User: The target is lysozyme g.

Target sequence: MGSHEMAGELPYMNKYKSIIKRVGSNHGVEPSIIAGIISRETRAGTGAGLVNGWGDNGNAFGLMQVDKNWHIPRGRWDSEEHLSQATGILVGIIGSVQRKFPSWTKEQQLRGGLAAYNVGLDKVHCYSRVDEMTTGGDYSMDVLARAQFYRRNGY

Starting minibinder: MEPLSEKELQAMAKAIYEEAKKNPEARKAYRIFMDLVYQGATKEELEAAAKGSSPFFELMLELFKYILLTHDEKEARKQFISIMAEFTPHR

All structures and effects here are computed rather than measured, with each effect drawn from a comparison of predicted interfaces. What does changing the binder from S to E at position 82 do?

Reply: It is predicted to strengthen binding, and this mutant becomes the parent. In helix 5, S82 lies against target G95 and hydrogen-bonds to target R99, while its backbone bonds to target S96. E82 keeps the G95 and S96 contacts, packs against R99 and forms a salt bridge with it. Its extra reach and negative charge probably suit that arginine in this setting.

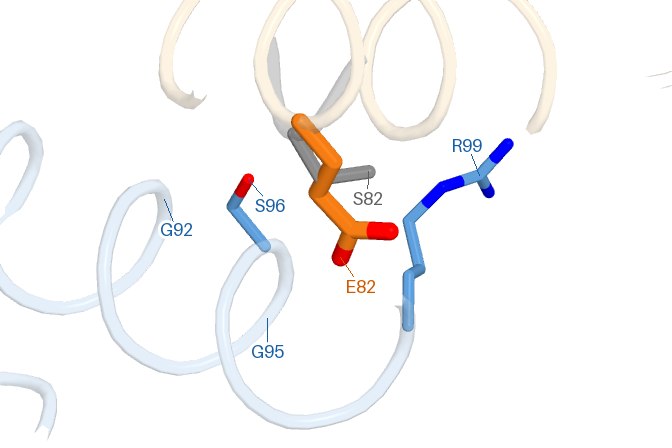
S to E at position 82, with the old side chain gray, the new one orange, and target G92, G95, S96 and R99 blue. Dashes in these pictures mark polar contacts in a single prediction; only those that persist from model to model count as bonds in the text.

User: What about Y to L at position 38?

Reply: This change is predicted to weaken binding. Y38 in helix 2 rests on target I89, which the shorter leucine only grazes. Binder H90 gains a contact with target Y117, apparently too little to compensate.

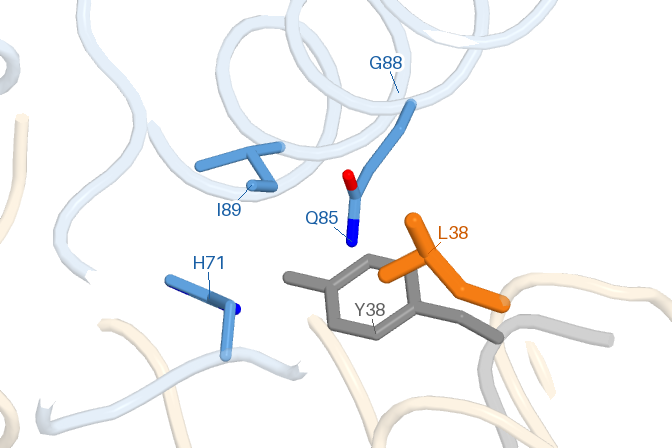
Y to L at position 38, beside target H71, G88 and I89.

User: And I to F at position 32 with E to D at position 82?

Reply: Together they are predicted to weaken binding greatly. Either residue at 32 hardly reaches target I72. D82 keeps the salt bridge but no longer packs against target G95 and R99, and binder I83 also loses R99. A backbone bond to target D67 shifts from binder H90 to R91. The lost packing may matter, but the two changes cannot be separated.

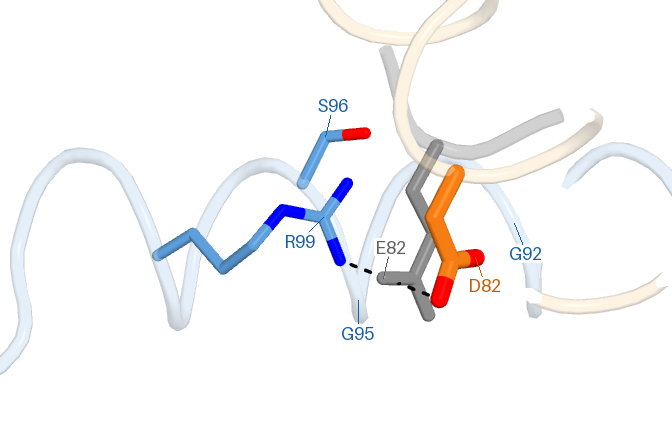
E to D at position 82, with target G95, S96 and R99.

User: How does R to T at position 27 fare?

Reply: Binding is predicted to weaken sharply. R27 in helix 2 is one of several binder residues surrounding target W70. Threonine loses that contact and just brushes target N69, suggesting that it is too short to cover the tryptophan ring.

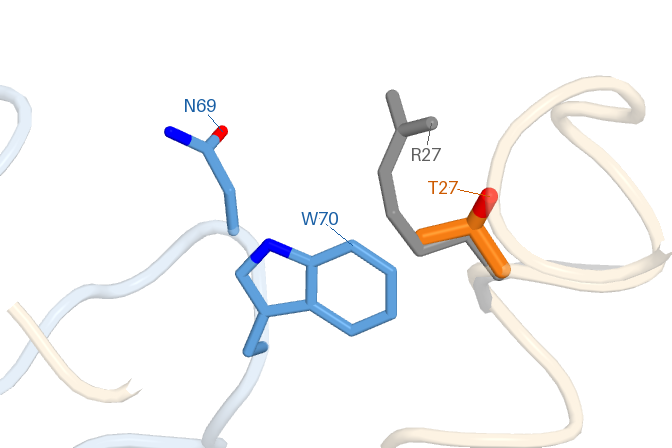
R to T at position 27, near target N69 and W70.

User: What happens with R to V at position 31?

Reply: It is predicted to weaken binding. R31 in helix 2 lies along the target loop from N69 to I72 and hydrogen-bonds to the backbone of K68 and H71. Valine still touches target W70, H71 and I72, but its side chain cannot make those bonds, a likely reason for the drop. Binder R91 also loses its packing against target Y117.

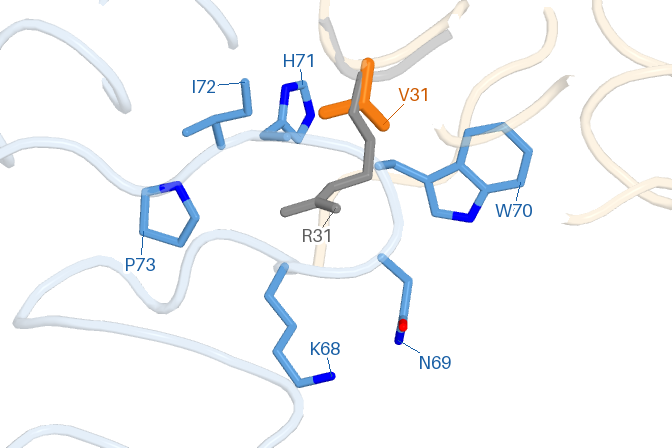
R to V at position 31, along the target stretch from K68 to P73.

User: And E to K at position 2?

Reply: This is predicted to strengthen binding, so K2 joins E82 in the parent. Neither residue at this loop position makes a lasting contact with the target, so the contacts do not explain the gain.

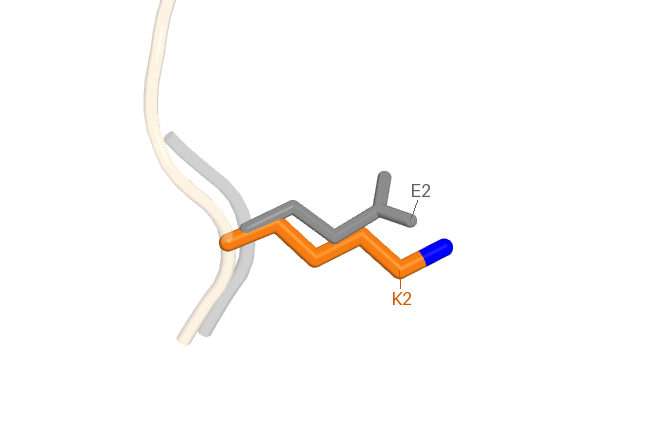
E to K at position 2, with no target residue near enough to draw.

User: What does Y to Q at position 38 do?

Reply: Glutamine here is predicted to weaken binding. The tyrosine's packing against target I89 gives way to glancing contacts with target H71 and I89, and binder R31 loses its bond to the H71 backbone. Like leucine, glutamine seems a poor substitute for the broad aromatic ring.

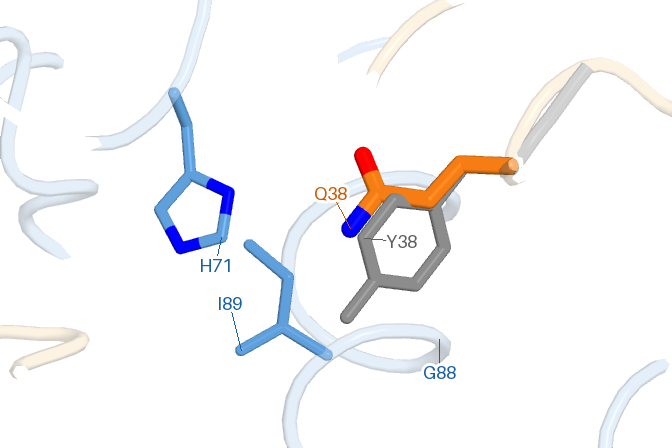
Y to Q at position 38, beside target H71, G88 and I89.

User: How about Y to I at position 30 with D to I at position 35?

Reply: The pair is predicted to weaken binding severely. In the parent's helix 2, Y30 leans on target W70, while D35 touches target I72 and forms a salt bridge with target R74. The mutant cannot be placed reliably on the target, so its contacts are unknown. Removing the ring, the charge or both could be responsible.

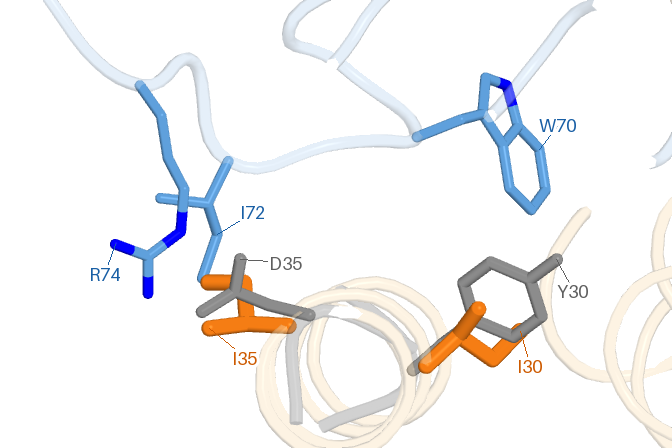
Y to I at position 30 and D to I at position 35, overlaid on the parent's pose with target W70, I72 and R74.

User: And K to M at position 21 with D to Y at position 35?

Reply: A large weakening of binding is predicted. Position 21 in helix 1 touches target W70 either way. Y35 lies against target I72 and R74 but replaces the R74 salt bridge with a hydrogen bond. Binder H90 trades target I89 and I93 for D67, N118 and V119, and binder E86 loses target L121. Both mutants lacking D35 point to its charge mattering, though neither isolates it.

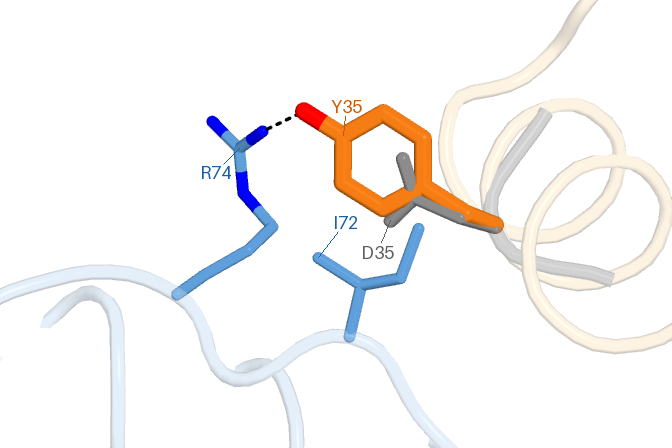
D to Y at position 35, with target I72 and R74.

User: What about E to N at position 86?

Reply: Predicted binding stays about the same, and the parent is kept. Both residues touch target L121 from helix 5 and bond through their backbone to target S96, so the charge appears dispensable. Binder R91 loses packing against target E41, Y117 and N118 at no evident cost.

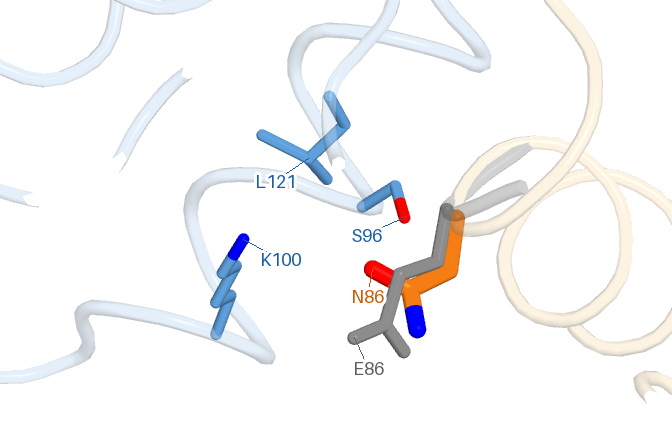
E to N at position 86, near target S96, K100 and L121.

User: How does R to E at position 31 turn out?

Reply: It is predicted to weaken binding greatly. Glutamate still touches target W70 and I72 but loses the N69 and H71 packing and both bonds to the target backbone. Arginine can donate hydrogen bonds to backbone carbonyls, whereas a carboxylate cannot and may be repelled by them.

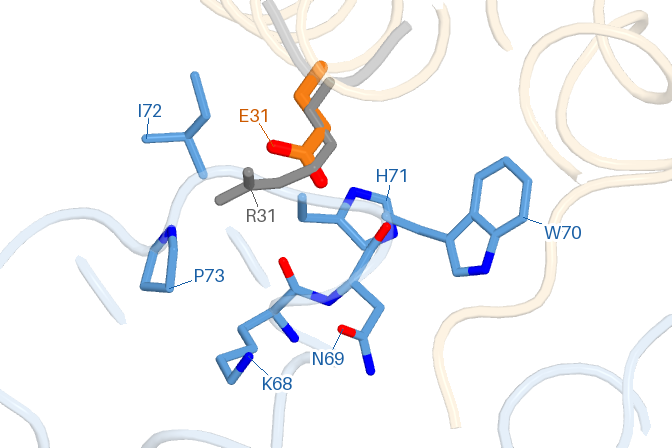
R to E at position 31, beside target residues K68 to P73.

User: And Y to R at position 38 with I to L at position 83?

Reply: Binding is predicted to weaken substantially. R38 still reaches target I89, but L83 in helix 5 only skims target R99, where isoleucine packed. Binder R31 exchanges its bonds to the backbone of target K68 and H71 for bonding to N69. Either change could contribute, and simply touching I89 does not seem to protect this mutant.

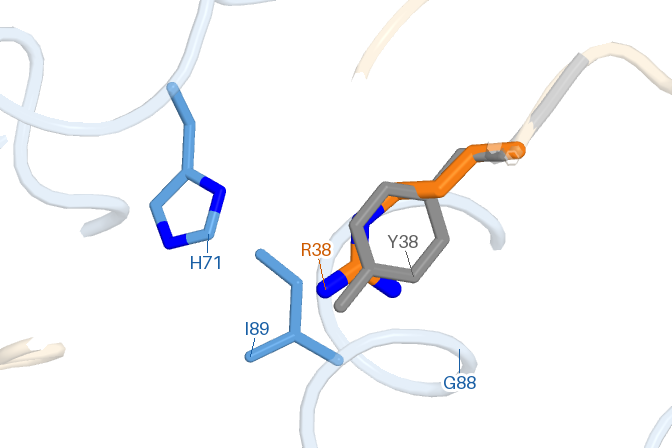
Y to R at position 38, with target H71, G88 and I89.

User: What does R to Y at position 31 do?

Reply: This change is predicted to weaken binding sharply. Of the arginine's contacts, tyrosine keeps only the packing against target W70 and I72. Its hydroxyl can donate a hydrogen bond, but the rigid ring probably cannot aim it at the loop's backbone.

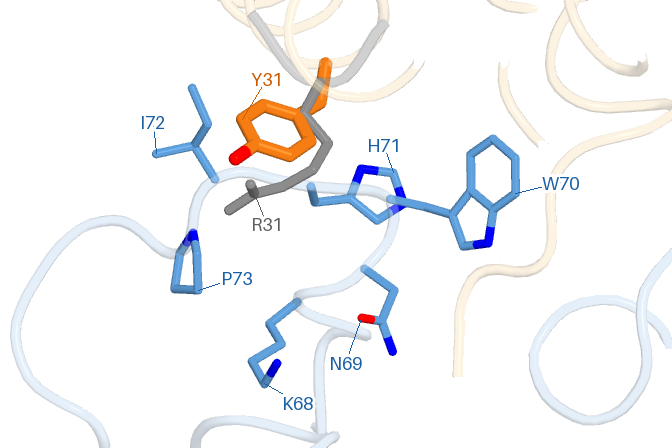
R to Y at position 31, along target residues K68 to P73.

User: How about Q to T at position 79 with E to M at position 86?

Reply: They are predicted to strengthen binding, and both enter the parent. In helix 5, T79 gives up the glutamine's hydrogen bond to target R99 and scarcely touches it. M86 exchanges the bond to target S96 and the L121 contact for packing along S96, R99 and K100. Binder H90 moves from target I89 and I93 to D67 and V119, hydrogen-bonding to D67, and binder R91 loses packing against target E41. Methionine may suit the hydrocarbon stretches of R99 and K100, but neither change can be credited alone.

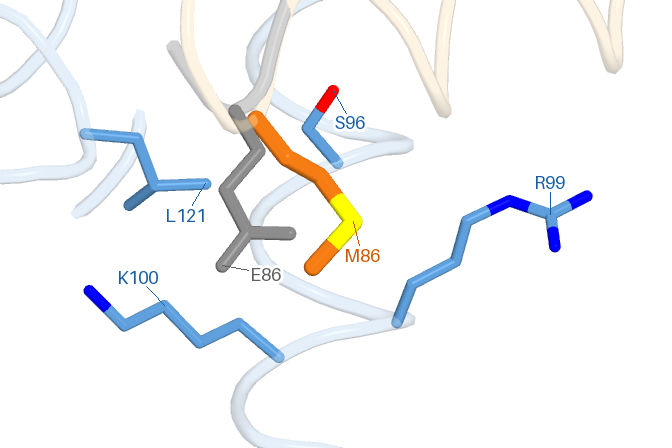
E to M at position 86, with target S96, R99, K100 and L121.

User: On that parent, what does E to S at position 82 do?

Reply: It is predicted to leave binding essentially unchanged, so E82 stays. Serine keeps target G95 and hydrogen-bonds to target R99, but loses the salt bridge, the R99 packing and the bond to target S96. Binder M86 gains target L121. Glutamate's earlier advantage seems to depend on its neighbors, perhaps because M86 now also covers R99.

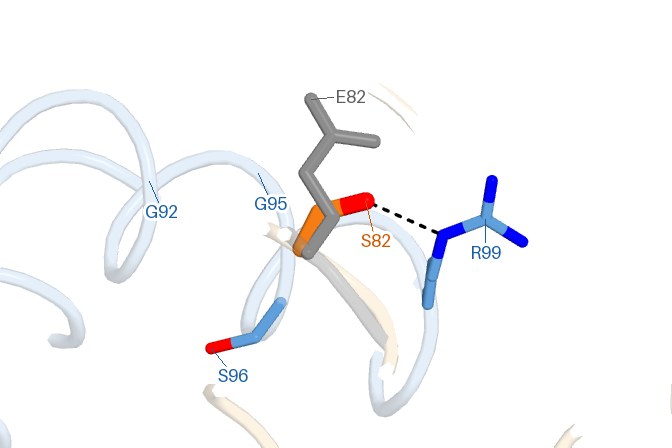
E to S at position 82, near target G95, S96 and R99.

User: And E to W at position 82?

Reply: Tryptophan is predicted to weaken binding greatly. It adds packing against target G92 but loses the salt bridge, while binder I83 loses target R99 and binder M86 loses target K100. Since serine manages without the charge, bulk that disturbs the neighbors is the likelier cause.

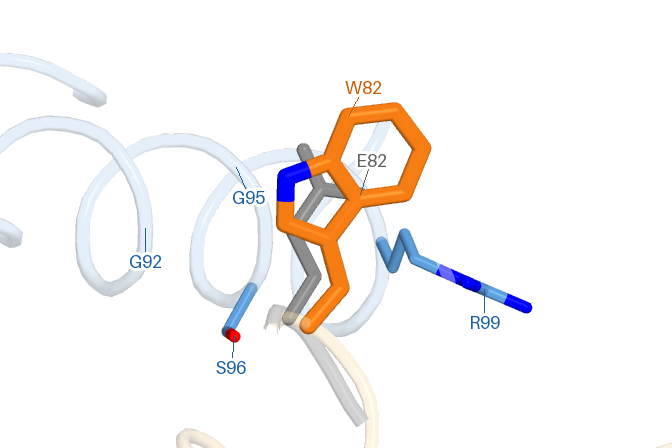
E to W at position 82, with target G92, G95, S96 and R99.

User: What about R to Q at position 31 with H to M at position 90?

Reply: Little difference in binding is predicted, and the parent stands. Q31 packs less widely than arginine but retains target W70 and I72, and it hydrogen-bonds to the backbone of K68, N69 and H71. In the binder's tail, M90 touches target D67 but loses the histidine's hydrogen bond there and its contacts with target N118 and V119. This suggests that flexible hydrogen bonding matters more than charge at 31, although the two changes could offset each other.

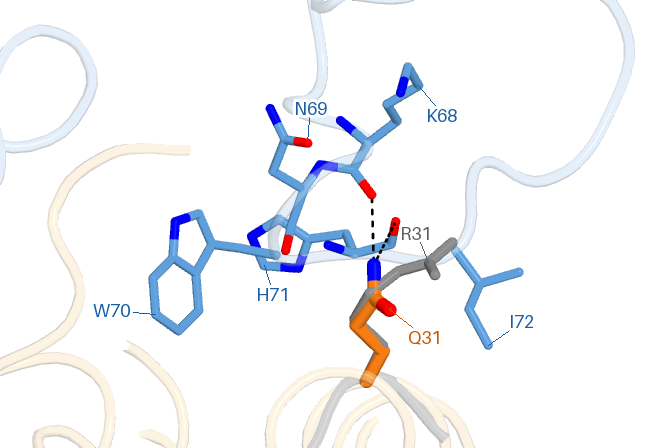
R to Q at position 31, beside target residues K68 to I72.

User: And E to S at position 82 with T to I at position 88?

Reply: Predicted binding holds roughly level, and neither change is carried forward. S82 again swaps the salt bridge to target R99 for a hydrogen bond, with binder M86 gaining target L121. In the tail, I88 rests on target W70 as threonine does, so either branched side chain appears to fit.

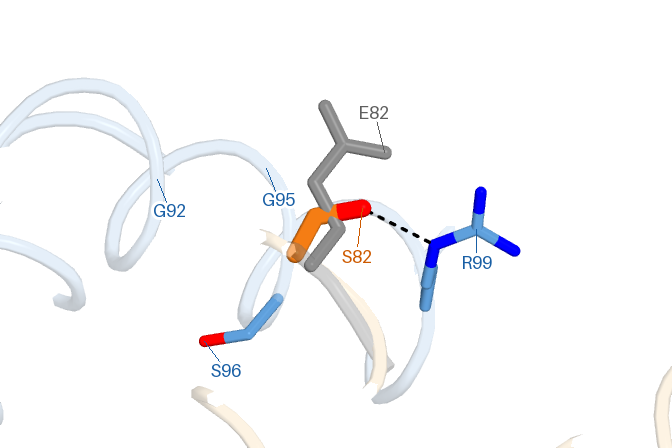
E to S at position 82, alongside target G92, G95, S96 and R99.

User: Which design is best overall, and what does this target want from a binder?

Reply: The best combines E to K at position 2, Q to T at position 79, S to E at position 82 and E to M at position 86. Together these are predicted to strengthen binding greatly over the start, with a confidently modelled interface.

Final sequence: MKPLSEKELQAMAKAIYEEAKKNPEARKAYRIFMDLVYQGATKEELEAAAKGSSPFFELMLELFKYILLTHDEKEARKTFIEIMAMFTPHR

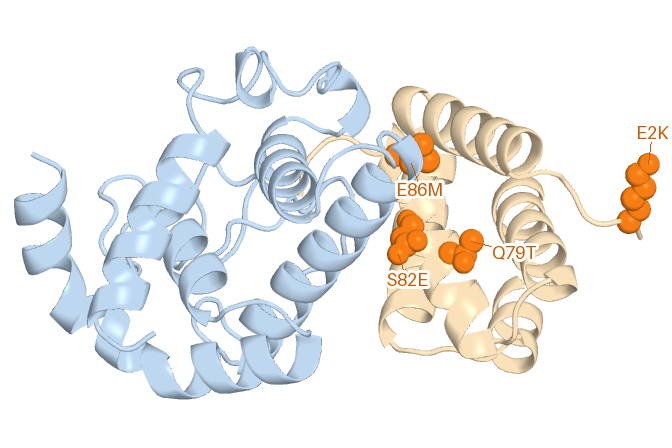
The whole final complex, with the target pale blue, the binder pale orange and the side chains that differ from the start as orange spheres.

The predictions favor a binder that surrounds target W70, here with Y17, A20, R27, Y30, R31, T88 and P89. In helix 2, they favor a long side chain at 27 and a flexible hydrogen-bond donor at 31 for the target loop's backbone, meaning arginine or possibly glutamine. They also favor tyrosine at 38 against target I89 and, less certainly, aspartate at 35 opposite target R74.

Helix 5 covers the target helix around S96 and R99. There the predictions favor T79 and M86 as a pair, with glutamate or serine at 82 once that pair is present. In the tail, binder R91 pairs with target E41 in the model, though no mutant tests it, and binder K2 is favored for reasons the contacts do not reveal.

The predictions argue against threonine at 27, valine, glutamate or tyrosine at 31, leucine or glutamine at 38, and tryptophan at 82. On the evidence of paired changes only, they also discourage replacing Y30, D35 or I83, or shortening E82 to aspartate.